The target is a carbonic anhydrase from Alphaproteobacteria.

Target sequence: MIEGYNRFRADVWPAERSRYEALARRGQKPDTLVIACSDSRVDPATVFGAVPGELFTVRNVAGLVPRYHPDGNYHGTSAALEYGVRVLKVARIVVLGHAQCGGIRTMIEGAPREARDFVEPWMKIAEPVLTAQPSGPDADDPLTFYETGVVKLTLANLLSFPWIAEAVLAGRLALHGFHFDIHTGALARLEEDRFVPVGPATT

Starting nanobody, numbered sequentially along the chain: QVQLQESGGGLVQPGGSLRLSCAASGFTSSIVIYRWYRQAPGEEREFVAFINLRRDITNYADSVKGRFTISRDNGKNTLYLQMNSLKPEDTAVYFCVAWPRSYDKSWGQGTQVTVSS

The two are predicted to dock like this:
Amino acid sequence: MIEGYNRFRADVWPAERSRYEALARRGQKPDTLVIACSDSRVDPATVFGAVPGELFTVRNVAGLVPRYHPDGNYHGTSAALEYGVRVLKVARIVVLGHAQCGGIRTMIEGAPREARDFVEPWMKIAEPVLTAQPSGPDADDPLTFYETGVVKLTLANLLSFPWIAEAVLAGRLALHGFHFDIHTGALARLEEDRFVPVGPATT
Amino acid sequence: QVQLQESGGGLVQPGGSLRLSCAASGFTSSIVIYRWYRQAPGEEREFVAFINLRRDITNYADSVKGRFTISRDNGKNTLYLQMNSLKPEDTAVYFCVAWPRSYDKSWGQGTQVTVSS
Repeated sequence: MIEGYNRFRADVWPAERSRYEALARRGQKPDTLVIACSDSRVDPATVFGAVPGELFTVRNVAGLVPRYHPDGNYHGTSAALEYGVRVLKVARIVVLGHAQCGGIRTMIEGAPREARDFVEPWMKIAEPVLTAQPSGPDADDPLTFYETGVVKLTLANLLSFPWIAEAVLAGRLALHGFHFDIHTGALARLEEDRFVPVGPATT
Repeated sequence: QVQLQESGGGLVQPGGSLRLSCAASGFTSSIVIYRWYRQAPGEEREFVAFINLRRDITNYADSVKGRFTISRDNGKNTLYLQMNSLKPEDTAVYFCVAWPRSYDKSWGQGTQVTVSS
């Protein structure tokens, strides 16, 4: 870890110093809030080619958003959404799903014993995905179908937040869904209930 | 490789009932997903029902909700479809499909269900 920081300090910081100094002086002004899985193989800044200050990122197991429930409990994802939308006033929220989501497997196969304190109850947010009728080209590929369904569910749950729904209706906020396939490097965007490949295909 | 064998199909009058079975063998791990599909002549294959390993999550096509019940006996490695209040529209070949923990799906051979007066 420290050696990686030394390389950053030597090789990156001199060229990026003015960007960091401007961010420190003015604060962050990202246009995009990203919701993604904590999976170490899928980093939003890497996938989208973002530099510091461009993304306000929220990561959790399976890239989920719970429904709006301001009950005074600790709601890390909901708190980050409020800060990004109401304080930073981002122009868009991007939900980035990915292949081989361990959270979906947990719902289908049952949680292992070591994942029953938090992961198992957390994944219940995604239960409506398993009760949706399989449709489209991935219907017979349950992992892909359910993983893309999680992106759709997360987008729907975002609209349960009153200040997100208001901003979307007013045209001040756009919601987007993406799916990244770690096997091929392929990215697809949600368009009218279907995931459509973007950019050059990779194999 | 998982091998699936359906049984219990046949001819039945409208309003009647049938119980389909699907026996699974040839595997060393649990079947984590079962589905039933059906296909009428000249039509595309249609989803009918789903059940997960724990049997706590089920799903049905809208056309069969309230009439069909999916279940599984994990001790016998057998999937069931109880079909009540059958309609002529339910006439099709019914297939079971299984996904073991590898998620390499296997299809059954199908069993014919015919609902006619």

All structures and effects on binding here are computed estimates, and none has been tested by experiment.

## Design 1: positions 32, 57 and 103

The binder receives isoleucine in place of Val32, valine in place of Ile57 and tryptophan in place of Tyr103. Val32 (CDR1) rests against target Ile108 and Glu109, and Ile57 (CDR2) against target Leu130. Tyr103 (CDR3) contacts target Arg105, Ile108 and Leu143 and hydrogen-bonds to Glu109.

Predicted affinity is lower than for the starting nanobody, which remains the current lead. The variant cannot be placed reliably, so contacts offer no explanation.

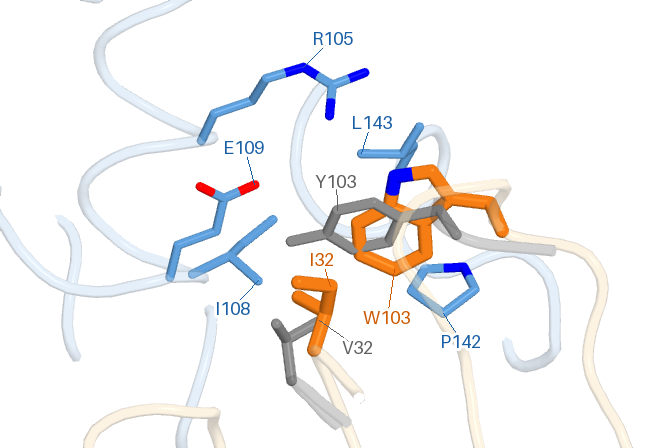
Tryptophan in place of Tyr103 and isoleucine in place of Val32, with old side chains gray, new ones orange and target Arg105, Ile108, Glu109, Pro142 and Leu143 blue. Only one of the repeated predictions is pictured each time, with dashes for its possible hydrogen bonds; the description keeps to bonds found in a majority of the models.

## Design 2: positions 50, 53 and 103

This design has leucine in place of Phe50, methionine in place of Leu53 and lysine in place of Tyr103. In CDR2, Phe50 grazes target Leu130 and Tyr146, while Leu53 leans on target Glu109.

The modelled interface deteriorates sharply, and no dependable pose emerges. Lysine may suit Tyr103's partly hydrophobic site poorly, especially beside the target's positive Arg105, but its effect is not isolated.

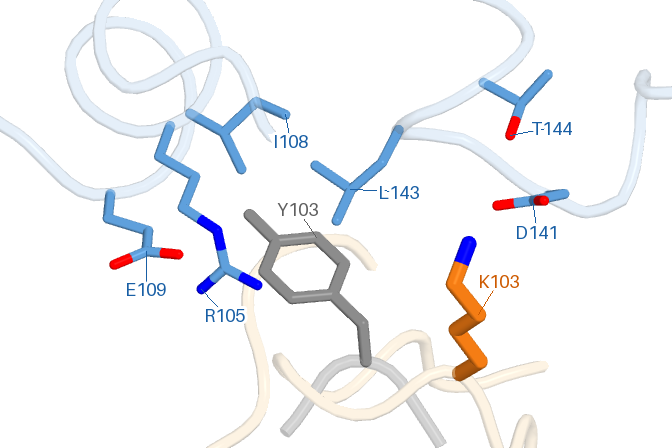
Lysine in place of Tyr103, overlaid on the earlier pose near target Arg105, Ile108, Glu109 and Leu143.

## Design 3: positions 32 and 57

Isoleucine in place of Val32 and valine in place of Ile57 now appear alone, altering side chains that touch target Ile108, Glu109 and Leu130.

The pair is strongly disfavored by the calculation, and its placement is uncertain. Design 1 differs only by having Trp103 and loses less, which hints that the tryptophan helps.

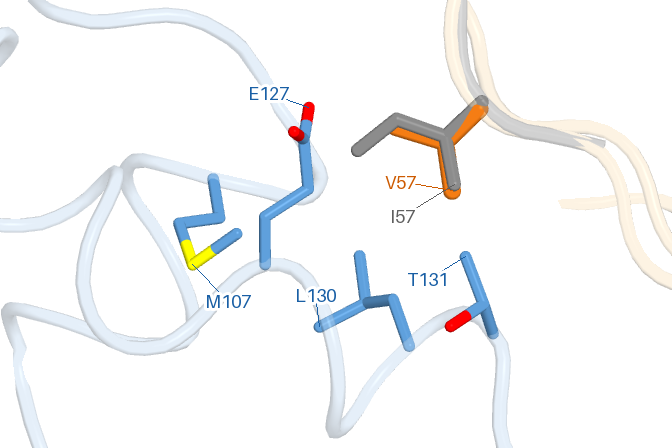
Valine in place of Ile57, superimposed on the earlier pose beside target Met107, Glu127, Leu130 and Thr131.

## Design 4: positions 32, 33 and 57

The substitutions are phenylalanine in place of Val32, tyrosine in place of Ile33 and aspartate in place of Ile57. Val32 and Ile33 share target Ile108, Ile33 also reaches target Pro142, and Ile57 meets target Leu130.

The modelled interaction gets much weaker, with no trustworthy pose. The rings may crowd CDR1, and a carboxylate is probably a poor partner for leucine.

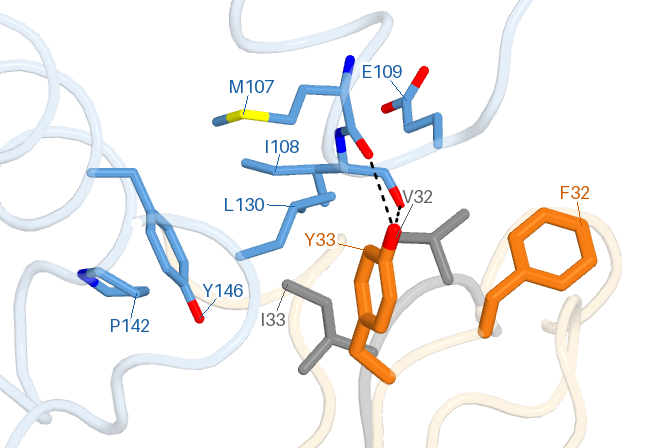
Tyrosine in place of Ile33 and phenylalanine in place of Val32, near target Ile108, Glu109, Pro142 and Tyr146.

## Design 5: positions 50 and 52

CDR2 takes tyrosine in place of Phe50 and lysine in place of Asn52. Both original residues make only glancing contact, Phe50 with target Leu130 and Tyr146, and Asn52 with target Met107 and Ile108.

The combination is predicted to destabilize the complex severely. The binder's position is unresolved, though there may be little room here for an added hydroxyl or a long, charged chain.

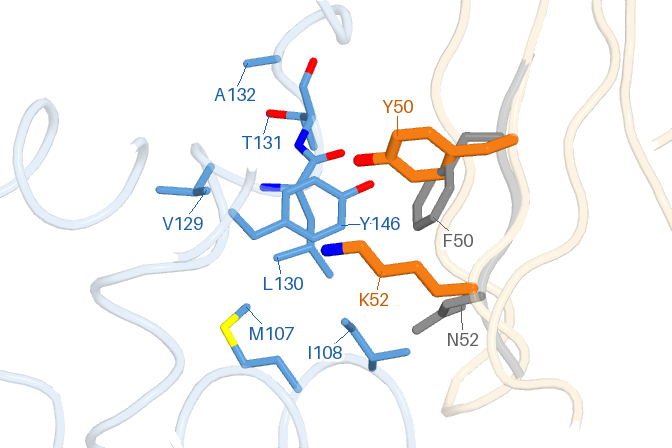
Lysine in place of Asn52 and tyrosine in place of Phe50, set on the earlier pose near target Met107, Ile108, Leu130 and Tyr146.

## Design 6: positions 32, 53 and 103

Here the binder has isoleucine in place of Val32, valine in place of Leu53 and tryptophan in place of Tyr103. All three original residues touch target Glu109, and Val32 and Tyr103 also meet target Ile108.

The modelled interface improves greatly, and this becomes the current lead, with all three substitutions carried forward. Trp103 lies against target Ile108, Pro142 and Leu143, without tyrosine's hydrogen bond. Ile32 touches only target Glu109, and Val53 makes no lasting contact. Binder Ile33 moves from target Ile108 and Pro142 to Tyr146, which loses its hydrogen bond with binder Arg35. Binder Phe50 settles against target Thr131 and Pro134.

The larger ring plausibly covers the hydrophobic patch better. It cannot take sole credit, since Design 1 also contains Ile32 and Trp103, so the residues at 53 and 57 appear to matter too.

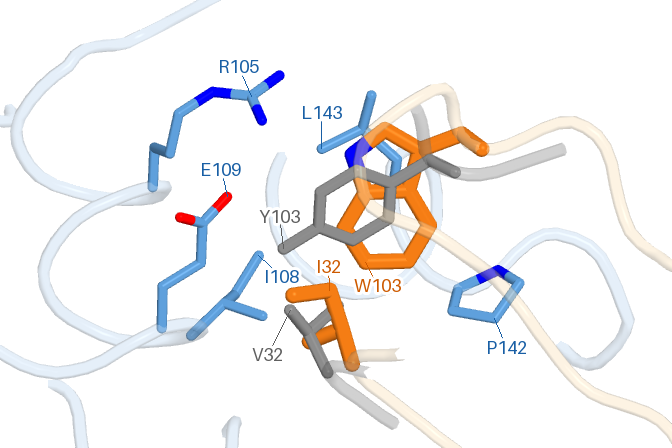
Tryptophan in place of Tyr103 and isoleucine in place of Val32, with target Arg105, Ile108, Glu109, Pro142 and Leu143.

## Design 7: positions 54, 57 and 59

CDR2 receives glutamine in place of Arg54, phenylalanine in place of Ile57 and glycine in place of Asn59. In the current lead, Arg54 contacts target Glu109, Ile57 touches target Leu130 and Thr131, and Asn59 hydrogen-bonds to the Thr131 backbone.

Predicted affinity is far lower. Gln54 and Phe57 keep the same partners, but Gly59 makes no stable contact, and binder Tyr60 and Asp62 lose their hydrogen bonds to target Gln133. Loosening this polar edge is a likely cause.

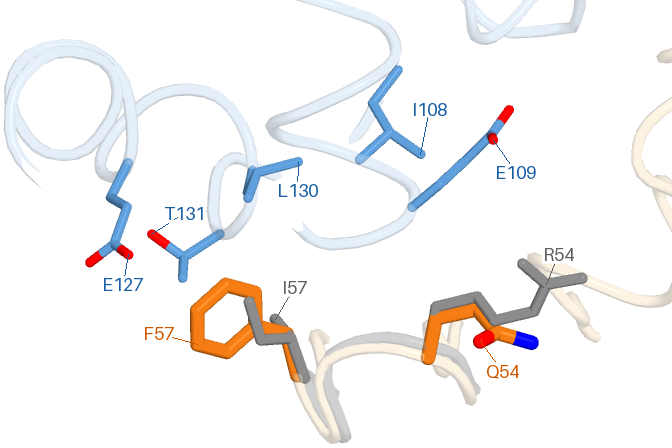
Phenylalanine in place of Ile57 and glutamine in place of Arg54, near target Glu109, Leu130 and Thr131.

## Design 8: positions 52, 55 and 101

This design carries valine in place of Asn52, lysine in place of Arg55 and isoleucine in place of Arg101. Asn52 and Arg55 hydrogen-bond to the target backbone at Ile108 and Met107, respectively. Arg55 also touches target Leu130 and forms a salt bridge with Glu127, while Arg101 (CDR3) pairs with target Glu109.

The calculation strongly disfavors the set and finds no reliable pose. Valine and isoleucine cannot supply those polar interactions, and lysine may not reproduce arginine's several hydrogen bonds.

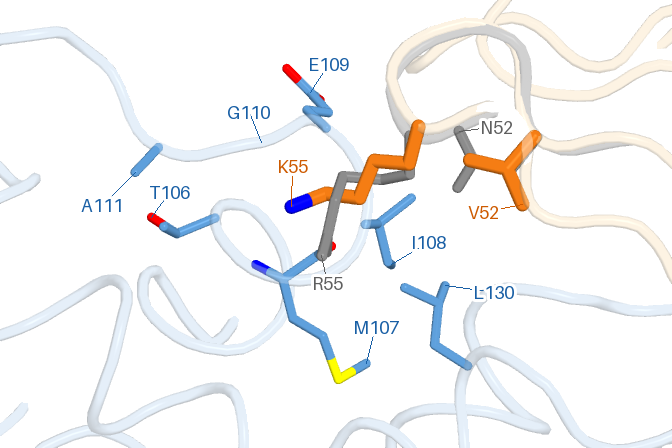
Lysine in place of Arg55 and valine in place of Asn52, overlaid on the earlier pose near target Met107, Ile108 and Leu130.

## Design 9: positions 101 and 103

CDR3 gets proline in place of Arg101 and serine in place of Trp103. The arginine pairs with target Glu109, and the tryptophan covers target Ile108, Pro142 and Leu143.

The modelled interaction weakens drastically, leaving the pose in doubt. Losing both a charge pair and a broad hydrophobic surface probably contributes, and proline may also distort the loop.

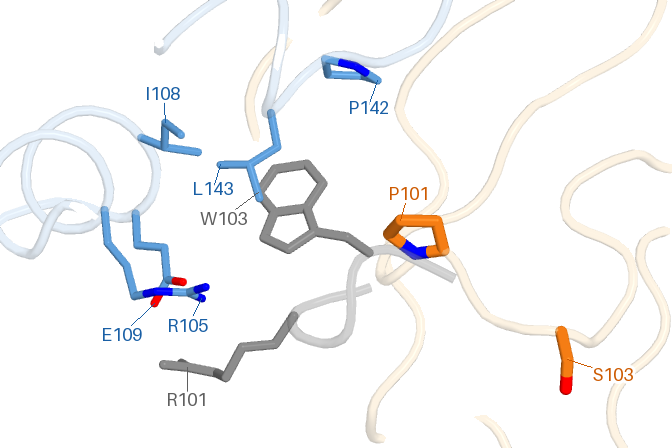
Serine in place of Trp103 and proline in place of Arg101, set on the earlier pose by target Ile108, Glu109, Pro142 and Leu143.

## Design 10: positions 30 and 57

The substitutions are aspartate in place of Ser30 and valine in place of Ile57. Ser30 (CDR1) has no consistent target contact, while Ile57 rests on target Leu130 and Thr131.

Predicted affinity is higher, and both are kept in the new current lead. Asp30 also makes no lasting contact, and Val57 retains both partners. Binder Arg54 gains a salt bridge with target Glu109, and binder Arg55 now lies against target Ile108 and Glu109. CDR2 may be settling closer, although neither substitution is isolated. Val57 also occurs in Designs 1 and 3, so its value may depend on the surrounding sequence.

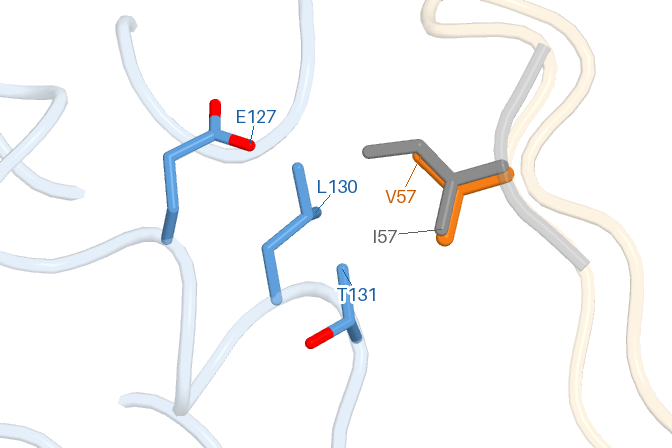
Valine in place of Ile57, beside target Glu127, Leu130 and Thr131.

## Design 11: positions 54, 99 and 105

The binder takes aspartate in place of Arg54, alanine in place of Trp99 and leucine in place of Lys105. Arg54 pairs with target Glu109. In CDR3, Trp99 sits on target Pro142 and Lys105 brushes target Asp140.

These changes are predicted to destabilize the complex greatly. Leu105 contacts target Asp140 and Pro142, but Asp54 and Ala99 lose touch with the target. The binder shifts, pulling its Arg35 off target Pro134 and Ala139. Repulsion from Glu109 and the missing ring are both plausible causes.

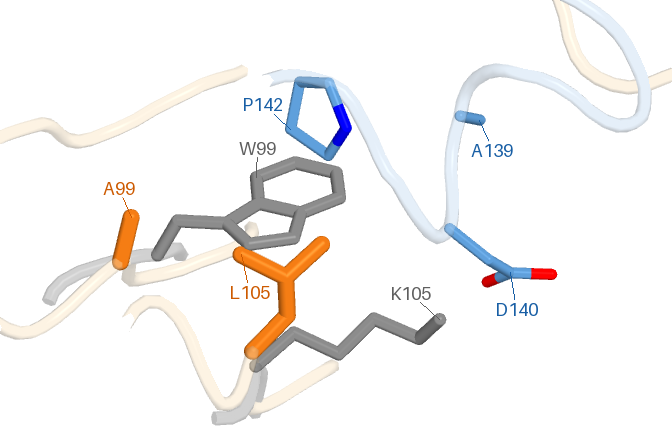
Leucine in place of Lys105 and alanine in place of Trp99, near target Ala139, Asp140 and Pro142.

## Design 12: positions 33, 50 and 54

This design has leucine in place of Ile33, tryptophan in place of Phe50 and serine in place of Arg54. The old residues touch target Tyr146, Thr131 with Pro134, and Glu109, respectively.

The modelled interface deteriorates markedly. Leu33 switches to target Pro142, Trp50 additionally reaches target Leu130, and Ser54 hydrogen-bonds to the target's Glu109 backbone. The salt bridge at 54 disappears, binder Val57 leaves target Leu130, and binder Arg55 leaves target Ile108 and Glu109. The bulkier ring may displace CDR2, and new hydrogen bonds from CDR3 apparently do not compensate.

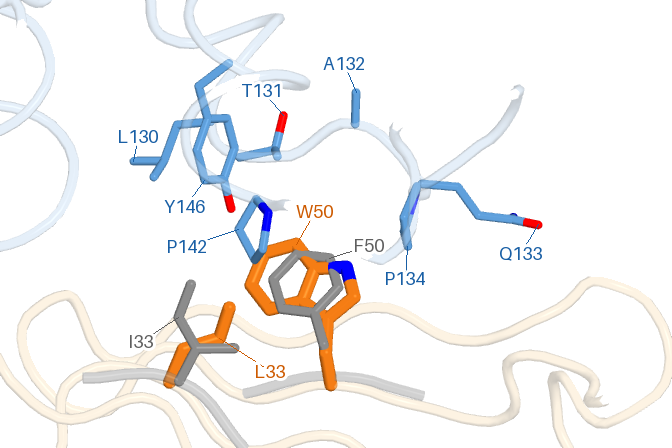
Tryptophan in place of Phe50 and leucine in place of Ile33, near target Leu130, Thr131, Pro134, Pro142 and Tyr146.

## Design 13: positions 59 and 99

Threonine in place of Asn59 accompanies lysine in place of Trp99. Asn59 hydrogen-bonds to the target's Thr131 backbone and touches Gln133, while Trp99 covers target Pro142.

Predicted affinity falls steeply. Thr59 only skims its partners, Lys99 finds no stable contact, and the pose shifts, again drawing binder Arg35 off target Pro134 and Ala139. The resemblance to Design 11 suggests that a ring at 99 helps seat the binder.

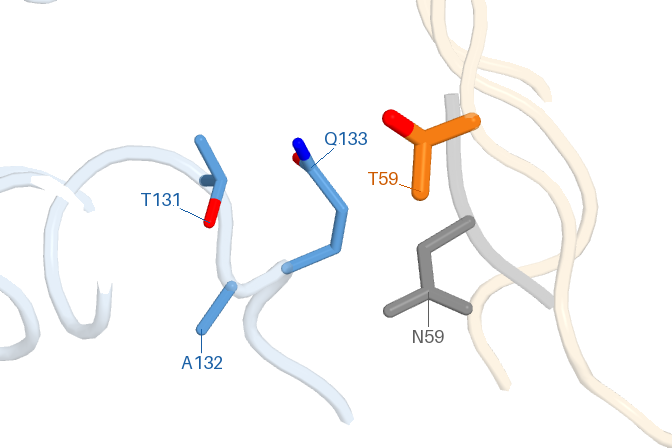
Threonine in place of Asn59, beside target Thr131, Ala132 and Gln133.

## Design 14: positions 59, 101 and 103

The binder receives tryptophan in place of Asn59, serine in place of Arg101 and methionine in place of Trp103. Asn59 holds target Thr131 and Gln133, Arg101 pairs with target Glu109 despite the like charge of nearby Arg105, and Trp103 contacts target Ile108 and Leu143.

The modelled interaction gets far weaker, and the binder adopts a different pose. Ser101 and Met103 make no lasting contact. Trp59 now occupies target Ile108, Pro142 and Leu143 and hydrogen-bonds to Glu109. This patch seems to attract a large ring, but filling it from CDR2 sacrifices the earlier arrangement.

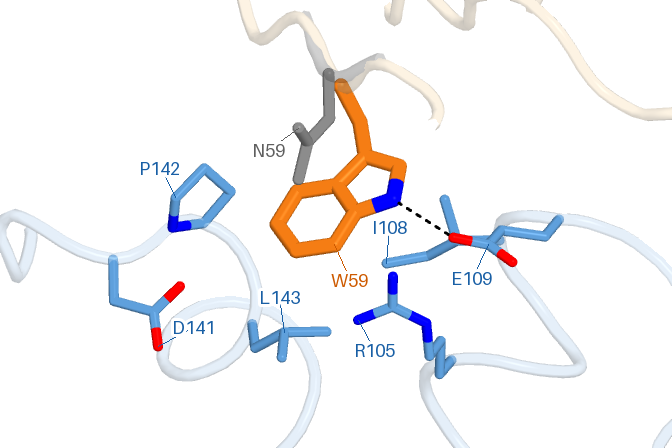
Tryptophan in place of Asn59, with the old binder overlaid on the new pose, near target Ile108, Glu109, Pro142 and Leu143.

## Design 15: positions 33, 57 and 99

The substitutions are leucine in place of Ile33, isoleucine in place of Val57 and phenylalanine in place of Trp99. The old residues touch target Tyr146, Leu130 with Thr131, and Pro142, respectively.

Predicted affinity is essentially unchanged, and the current lead stays. Leu33 moves to target Pro142, while Ile57 and Phe99 keep their predecessors' partners. Similar hydrophobic side chains appear tolerated here, which suggests that Leu33 is not the main problem in Design 12.

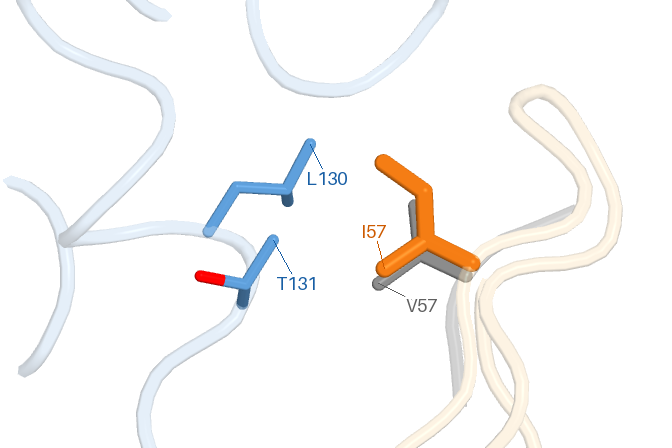
Isoleucine in place of Val57, against target Leu130 and Thr131.

## Overall design and target preferences

Design 10 is the best overall, with a confidently modelled interface and much higher predicted affinity than the start. It carries Asp30, Ile32, Val53, Val57 and Trp103.

Final sequence: QVQLQESGGGLVQPGGSLRLSCAASGFTSDIIIYRWYRQAPGEEREFVAFINVRRDVTNYADSVKGRFTISRDNGKNTLYLQMNSLKPEDTAVYFCVAWPRSWDKSWGQGTQVTVSS

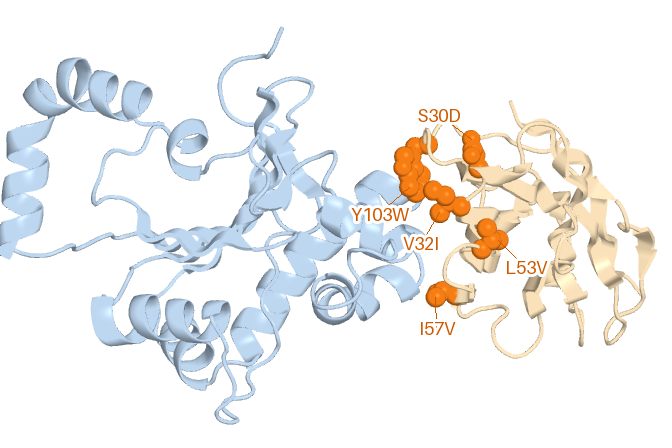
The final complex, with the target pale blue, the binder pale orange and side chains that differ from the start as orange spheres.

Since substitutions come in groups, individual preferences are inferences. The predictions favor aromatic cover for the target's hydrophobic patch: tryptophan at binder position 103 over Ile108 and Leu143, and tryptophan or phenylalanine at 99 over Pro142. They favor aliphatic residues at 32, 33 and 57, and phenylalanine at 50 against target Thr131 and Pro134.

Around this core, they favor binder arginines at 54 and 101 for target Glu109, and at 55 for target Glu127. Binder Asn52, Arg55, Asn59 and Arg35 hydrogen-bond to the target backbone. The framework contributes too, with Tyr37 holding target Asp140, and Phe47, Tyr60 and Asp62 meeting target Gln133.

The calculations disfavor designs that remove those arginines or asparagines, lose the rings at 99 or 103, or put bulkier residues at 50 or aromatic ones at 32, 33 or 57. Even conservative substitutions are best judged in the sequence that will carry them.